# Designing a nanobody against XerD

The target is the core-binding domain of tyrosine recombinase XerD from Leptospira interrogans serogroup Icterohaemorrhagiae serovar Lai.

Target sequence: SSHNNLLQNFQEYLSVEKGLSDNSIYSYGYDLNKFKNFLEKEHIDFLKVQADDIMRFLNEEKDRKISSKTIAREVVAIRQFYKFLK

Starting nanobody, numbered sequentially like the target: QVQLVESGGGLVQAGGSLRLSCAASGFSLSDYDMAWFRRAPGKEREFVAAINSGGFWTFYTDSVKGRFTISRDHAKNTVSLQMNSLRPEDTAVYYCAALKPGRDLHDPENYDYWGQGTRVTVSA

A model of the two together, with the target as the first chain:
């Protein structure tokens, strides 16, 4: 798909430049996949995400009673990805 | 009834190639991370490769990196393993398995569904 190349480049970055383990990278992928599914459901382009879109995702997670620890991890994964794209 | 069925195994000379396929029935693979494990004679199952449910990240055990490629096809509801540059030590029964996302992908006990396996023999 159109997003896969960007995500593959991020995986390489986490592995090669950050030296993260497969389990750590897998955890990033799990969190990013949840966000990606939200964006697809909302018809939001991965490259045009706004802060309000991220807040809506996190509020939906909170409404689903996702723990604050998990939400914090999701925030880190999303922030690191968009920082990487810059 | 949920079922995973592997195919594509066989006998091949060292340096050759095989493509394994795993077809799912009774459920959509789109909700699962998919993996291949293998069991060599006298050994425990070992992780070979995995692809996440989103299809964007793949993981490989070190001994197969650069030689094996995992892929999935949502339209056909299948996952495949392309095996190139095969070596005698790749000889094993290969198993396809499905994992709900978020669990340790290297632990076979986390996998909900397993195929029956397909035998790959690599002759010297």
């Amino acid at each position: 798909s159109s997003h896969n190349n960007l995500l593959q480049n991020f995986q390489e970055y986490l592995s090669v430049e950050k030296g993260l383990s497969d389990n750590s990278i897998y955890s990033y992928g799990y969190d990013l996949n949840k966000f990606k599914n939200f964006l697809e459901k909302e018809h939001i382009d991965f490259l045009k995400v706004q802060a309000d879109d991220i807040m809506r995702f996190l509020n939906e997670e909170k409404d689903r009673k996702i723990s604050s620890k998990t939400i914090a991890r999701e925030v880190v994964a999303i922030r690191q990805f968009y920082k990487f794209l810059k | 009834q949920v079922q995973l069925v592997e195919s594509g195994g066989g006998l091949v000379q060292a340096g050759g190639s095989l493509r394994l396929s795993c077809a799912a029935s009774g459920f959509s693979l789109s909700d699962y991370d998919m993996a291949w494990f293998r069991r060599a004679p006298g050994k425990e199952r070992e992780f070979v490769a995995a692809i996440n449910s989103g299809g964007f990240w793949t993981f490989y055990t070190d001994s197969v990196k650069g030689r094996f490629t995992i892929s999935r096809d949502h339209a056909k509801n299948t996952v495949s393993l392309q095996m190139n540059s095969l070596r005698p030590e790749d000889t094993a029964v290969y198993y396809c398995a499905a994992l709900k996302p978020g669990r340790d992908l290297h632990d076979p006990e986390n996998y909900d569904y397993w195929g029956q396996g397909t035998r790959v023999t690599v002759s010297a």

All structures and binding effects here are computed predictions, not measurements.

## CDR2 aromatics and the surrounding loops

Q: The first trial changes nanobody F to L at position 56 and F to W at 59. F56 touches target L7, G29, N33 and K36, while F59 touches target D22, I25 and Y26. What happens?

A: The variant is inferior by the score to the starting design, our baseline. No reliable binding arrangement emerges to show which replacement matters.

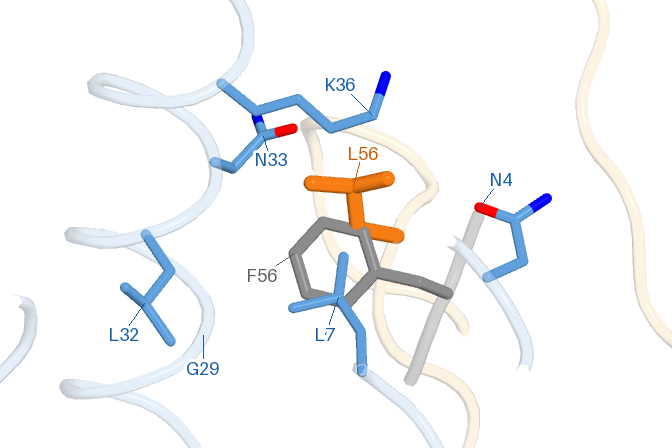
F to L at 56 near target L7, N33 and K36, with the old side chain gray, the new orange and target residues blue. Each close-up shows one of several predicted models, with close polar atoms joined by dashes; the discussion ignores those that don't recur across predictions.

Q: What about W to Q at 57 with K to I at 100? W57 hydrogen-bonds to target L7's backbone and nestles among L7, F10, Q11, L14, I25, Y28, G29 and L32. K100 grazes target Y26.

A: The pair is predicted to be harmful. Its contacts are uncertain, but glutamine probably cannot fill this largely hydrophobic pocket.

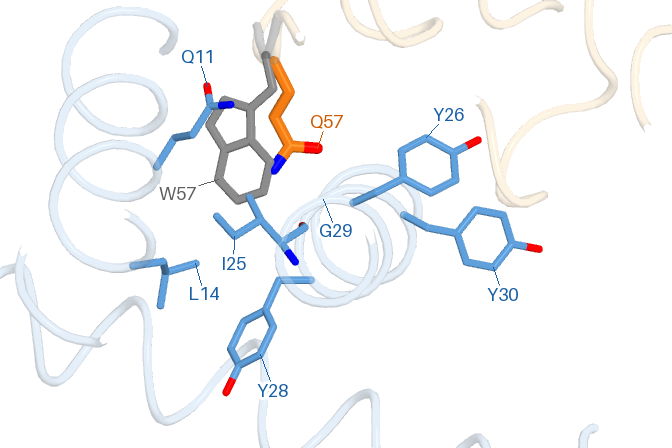
W to Q at 57, overlaid near target Q11, I25 and Y28.

Q: Nanobody G55 brushes target N4, and F59 lies against target D22, I25 and Y26. How does G to R at 55 fare with F to T at 59?

A: It is predicted to destabilize the complex. No dependable placement results; losing the ring or glycine's flexibility could be responsible.

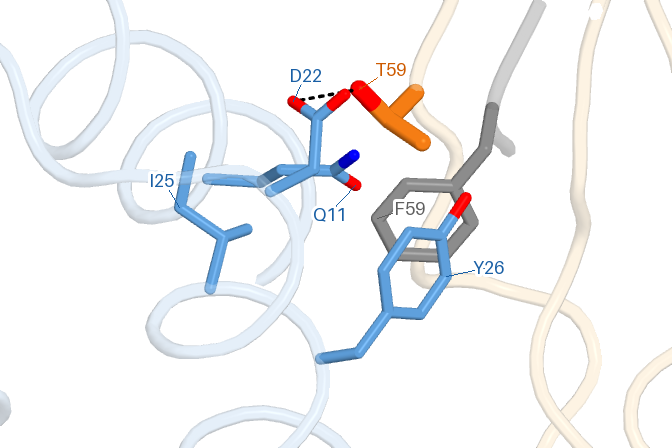
F to T at 59 beside target D22, I25 and Y26.

Q: Suppose W becomes S at 57, in the pocket, and P becomes I at 101, against target Y30?

A: This trial is far inferior by the score. The arrangement is unresolved, though serine would likely leave the pocket mostly empty.

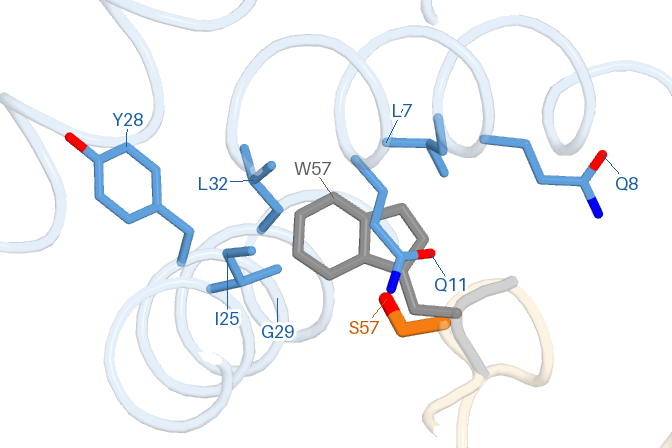
W to S at 57, overlaid near target L7, I25 and Y28.

Q: Nanobody L105 rests on target Y26. What if L to W at 105 accompanies W to Q at pocket position 57?

A: The combination is predicted to be very harmful. Without trustworthy contacts, we can only infer that this new tryptophan does not compensate for the old one.

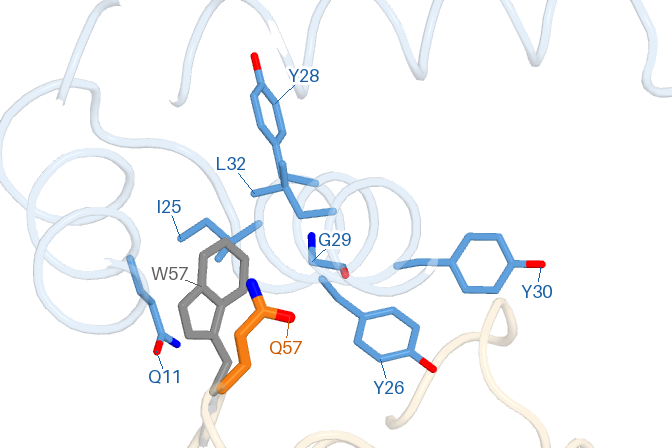
W to Q at 57, overlaid near target I25, Y28 and L32.

## Around target Y26 and the adjoining pocket

Q: Nanobody D33, in CDR1, hydrogen-bonds to and leans on target Y26, which K100 skims. What follows from D to R at 33 and K to H at 100?

A: They are predicted to destabilize the complex greatly. The placement is unclear, but long, positive arginine may be unable to reproduce aspartate's hydrogen bond.

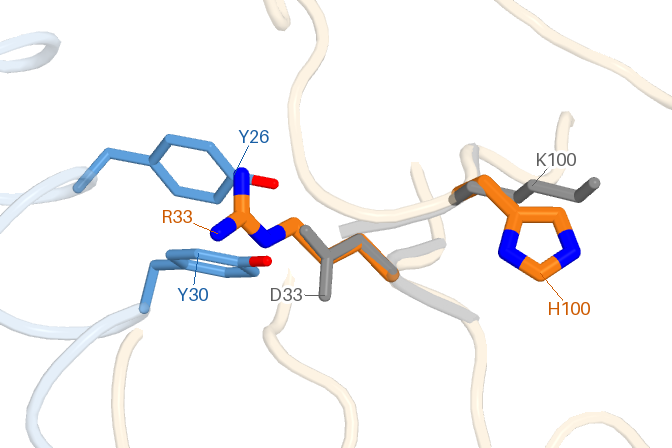
D to R at 33 and K to H at 100, overlaid near target Y26 and Y30.

Q: Nanobody N52 has no consistent target contact, and K100 only skims target Y26. How about N to M at 52 with K to R at 100?

A: The result is far superior by the score and becomes the baseline. M52 lies against target Y26, G29 and Y30, while R100 remains peripheral. Nanobody D104 gains a hydrogen bond to target N23, although S53 loses its bond to target N33 and W57 leaves target L32. Flexible, nonpolar methionine plausibly suits the tyrosine rings, but neither replacement is tested alone.

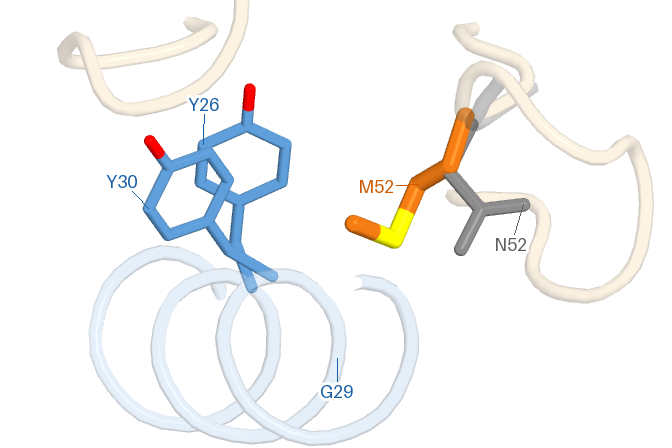
N to M at 52 beside target Y26, G29 and Y30.

Q: W57 still occupies the pocket, and F59 still meets target D22, I25 and Y26. What do W to S at 57 and F to W at 59 do?

A: They are predicted to be strongly harmful. No clear binding mode appears; a larger ring nearby apparently cannot offset a vacated pocket.

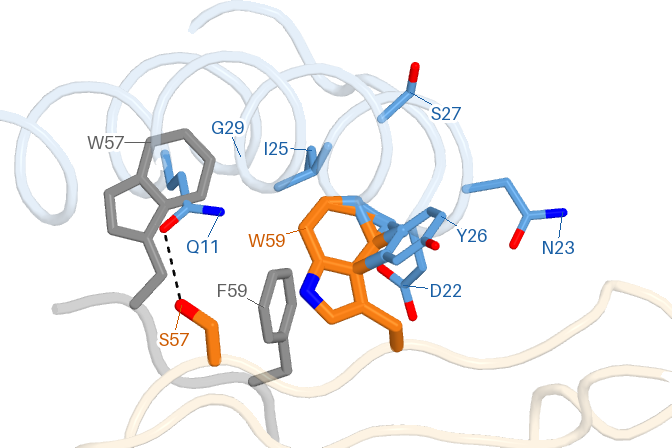
W to S at 57 and F to W at 59 near target Q11, I25 and Y26.

Q: At those same sites, what about W to I at 57 and F to Y at 59?

A: This variant is far inferior by the score. Its geometry is doubtful, but branched isoleucine may be a poor substitute for a flat ring despite being hydrophobic.

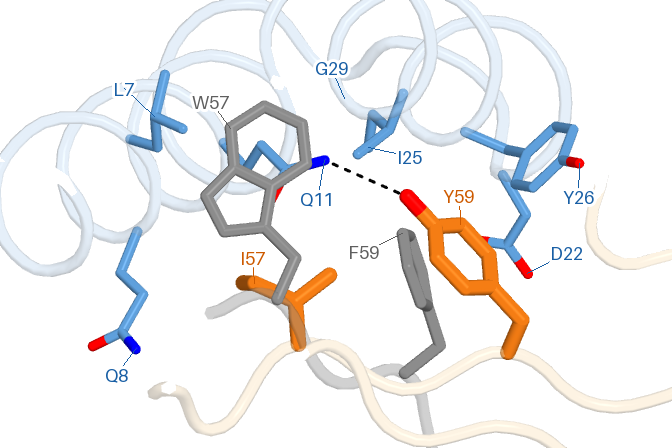
W to I at 57 and F to Y at 59 near target L7, D22 and I25.

Q: Nanobody D33 hydrogen-bonds to target Y26, which R100 just reaches. How do D to W at 33 and R to L at 100 fare?

A: They are predicted to destabilize the complex severely. Contacts cannot be assigned, though tryptophan may both remove the bond and crowd the tyrosine.

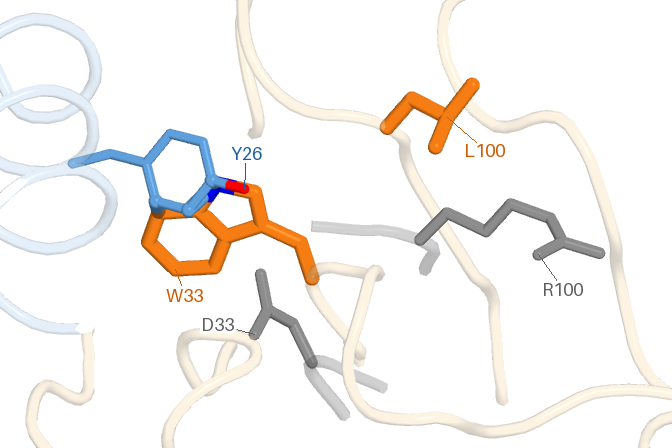
D to W at 33 and R to L at 100 beside target Y26.

## CDR3 and the flanks of CDR2

Q: Nanobody T58 and G102 make backbone hydrogen bonds to target Q11 and Y26, respectively. What comes of T to Q at 58 and G to L at 102?

A: The pair is predicted to be helpful and joins the baseline. Both bonds persist, L102 reaches target S27 and Y30, and W57 regains contact with target L14. Leucine probably covers surface that glycine leaves exposed, although Q58 may contribute.

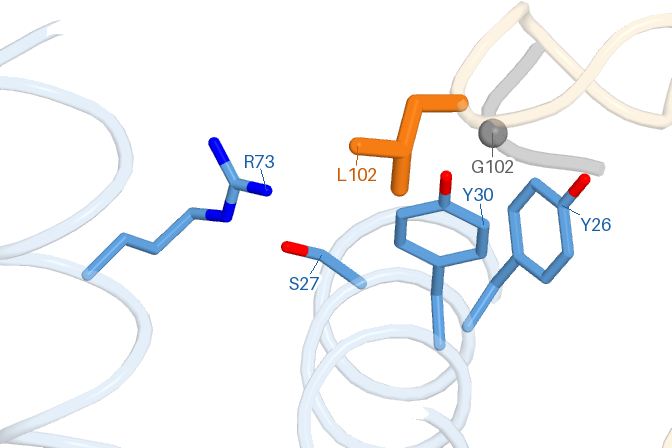
G to L at 102 beside target Y26, S27 and Y30.

Q: Nanobody F56 touches target L7, G29 and N33 and makes a backbone hydrogen bond to Q8. D104 hydrogen-bonds to target N23. What about F to H at 56 with D to Y at 104?

A: By the score, this is far inferior. With no convincing placement, histidine's polarity and tyrosine's bulk both remain possible causes.

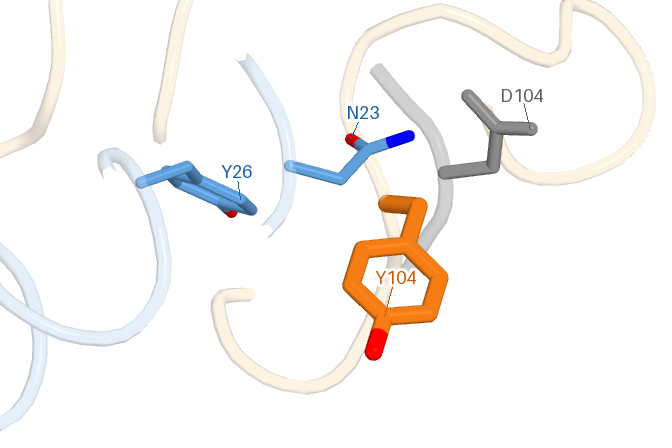
D to Y at 104, overlaid near target N23 and Y26.

Q: Nanobody G54 brushes target N33, and P101 rests against target Y30. What if G becomes S at 54 and P becomes R at 101?

A: These replacements are predicted to stabilize the complex, and both are kept. S54 and R101 only graze target N33 and Y26, respectively. L102 trades its backbone bond to target Y26 for packing, and D104 settles against target N23. The loop may adjust, but the contacts offer no clear explanation.

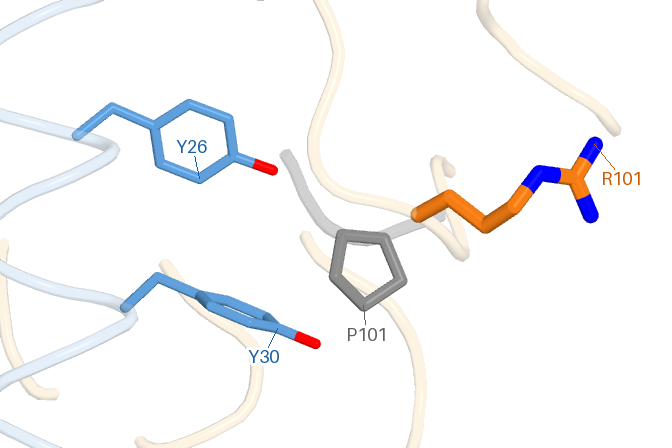
P to R at 101 near target Y26 and Y30.

Q: Nanobody W57 fills the pocket, while L102 covers target Y26, S27 and Y30. How do W to M at 57 and L to V at 102 compare?

A: They are predicted to be very harmful. M57 touches only target Q11, I25 and G29 and lacks the bond to L7. V102 keeps only target Y26, adding a backbone bond, and D104 packs less against target N23. R101 meets target Y30 but approaches the target's likewise positive R73. Reduced packing and repulsion may both matter.

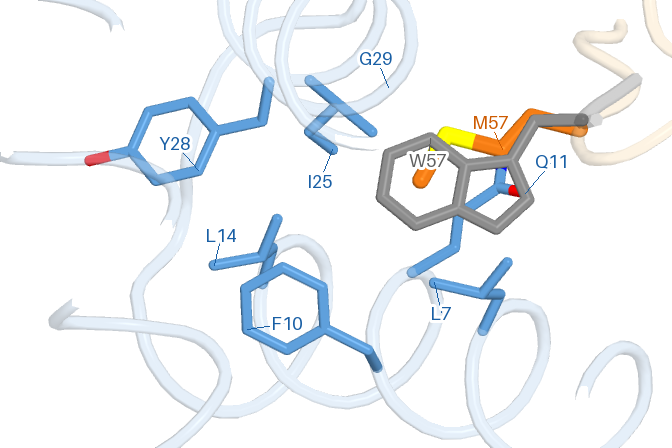
W to M at 57 among target L7, F10, Q11 and I25.

Q: Nanobody L99 contacts target Y26, and D104 touches and hydrogen-bonds to target N23. What follows from L to Q at 99 and D to N at 104?

A: The pair is predicted to be harmless, with no gain, so the baseline stays. Q99 has no lasting contact, N104 scarcely reaches target N23, and L102 leaves target S27. These contacts seem dispensable.

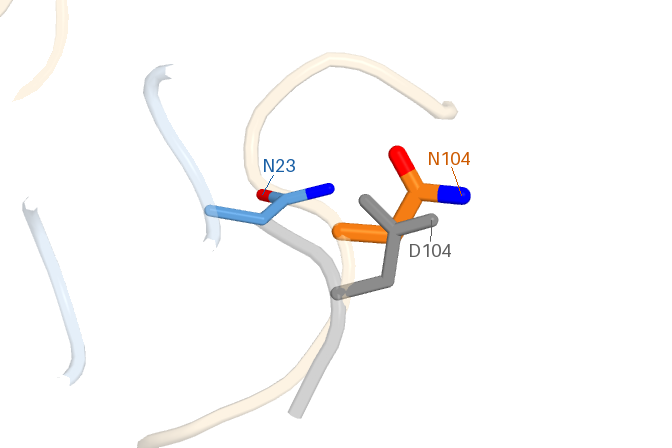
D to N at 104 beside target N23.

## Nanobody positions 57 to 59

Q: W57 fills the pocket and bonds to target L7, while Q58's backbone bonds to target Q11. What about W to F at 57 and Q to T at 58?

A: The variant is about level by the score and is not adopted. F57 contacts target F10, Q11, I25 and G29, and T58 keeps the backbone bond. S54 and F56 gain packing with target N33 and F46, respectively, and R101 gains a backbone bond to target Y26. An aromatic ring may matter more here than tryptophan's hydrogen bond, though those gains could be compensating.

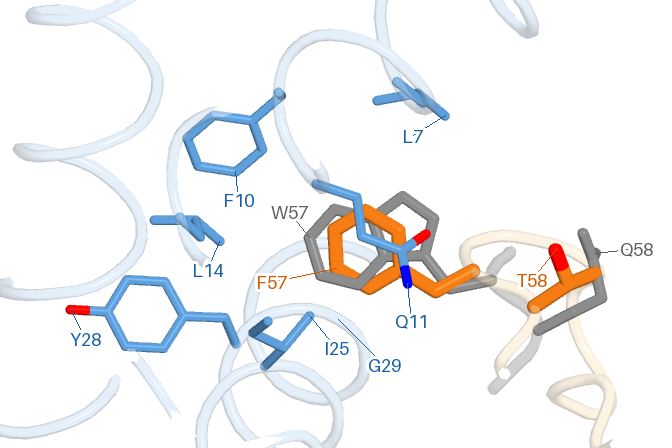
W to F at 57 and Q to T at 58 near target F10, Q11 and I25.

Q: Nanobody F59 meets target D22, I25 and Y26, while R103 skims target N23 and Y26. How does F to Y at 59 fare with R to K at 103?

A: It is predicted to destabilize the complex greatly. Y59 keeps target I25 and Y26 but loses D22, and K103 remains marginal. The added hydroxyl may fit poorly, although its effect is not isolated.

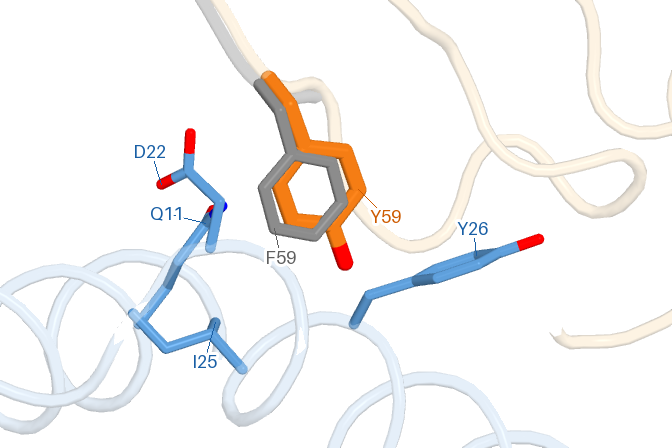
F to Y at 59 beside target D22, I25 and Y26.

Q: Starting from those same contacts, what do F to N at 59 and R to A at 103 give?

A: The design is far inferior by the score. Its placement is uncertain, but small, polar asparagine probably cannot replace phenylalanine's packing.

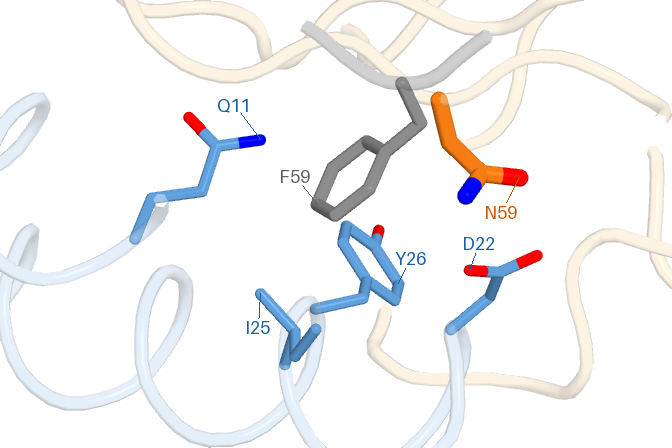
F to N at 59 beside target D22, I25 and Y26.

## What this target wants

The best design carries M52, S54, Q58, R100, R101 and L102, and is far superior to the start by the score.

Final sequence: QVQLVESGGGLVQAGGSLRLSCAASGFSLSDYDMAWFRRAPGKEREFVAAIMSSGFWQFYTDSVKGRFTISRDHAKNTVSLQMNSLRPEDTAVYYCAALRRLRDLHDPENYDYWGQGTRVTVSA

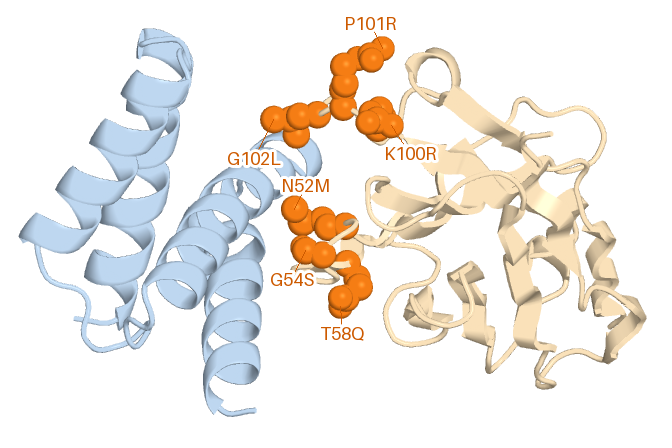
The final complex, with the target pale blue, the nanobody pale orange and replaced side chains as orange spheres.

The predictions favor an aromatic core in CDR2: tryptophan, or perhaps phenylalanine, at 57 in the pocket around target F10, Q11 and I25, flanked by phenylalanines at 56 and 59. Around target Y26 and Y30, they favor a short hydrogen-bonding aspartate at nanobody position 33 and nonpolar side chains such as methionine at 52 and leucine at 102. Nanobody positions 99 and 104 appear to tolerate polar replacements of similar size.

The predictions argue against nonaromatic residues at 57, bulky residues at 33, and replacing F59, even with tyrosine. Because every trial pairs replacements, each of these preferences is an inference.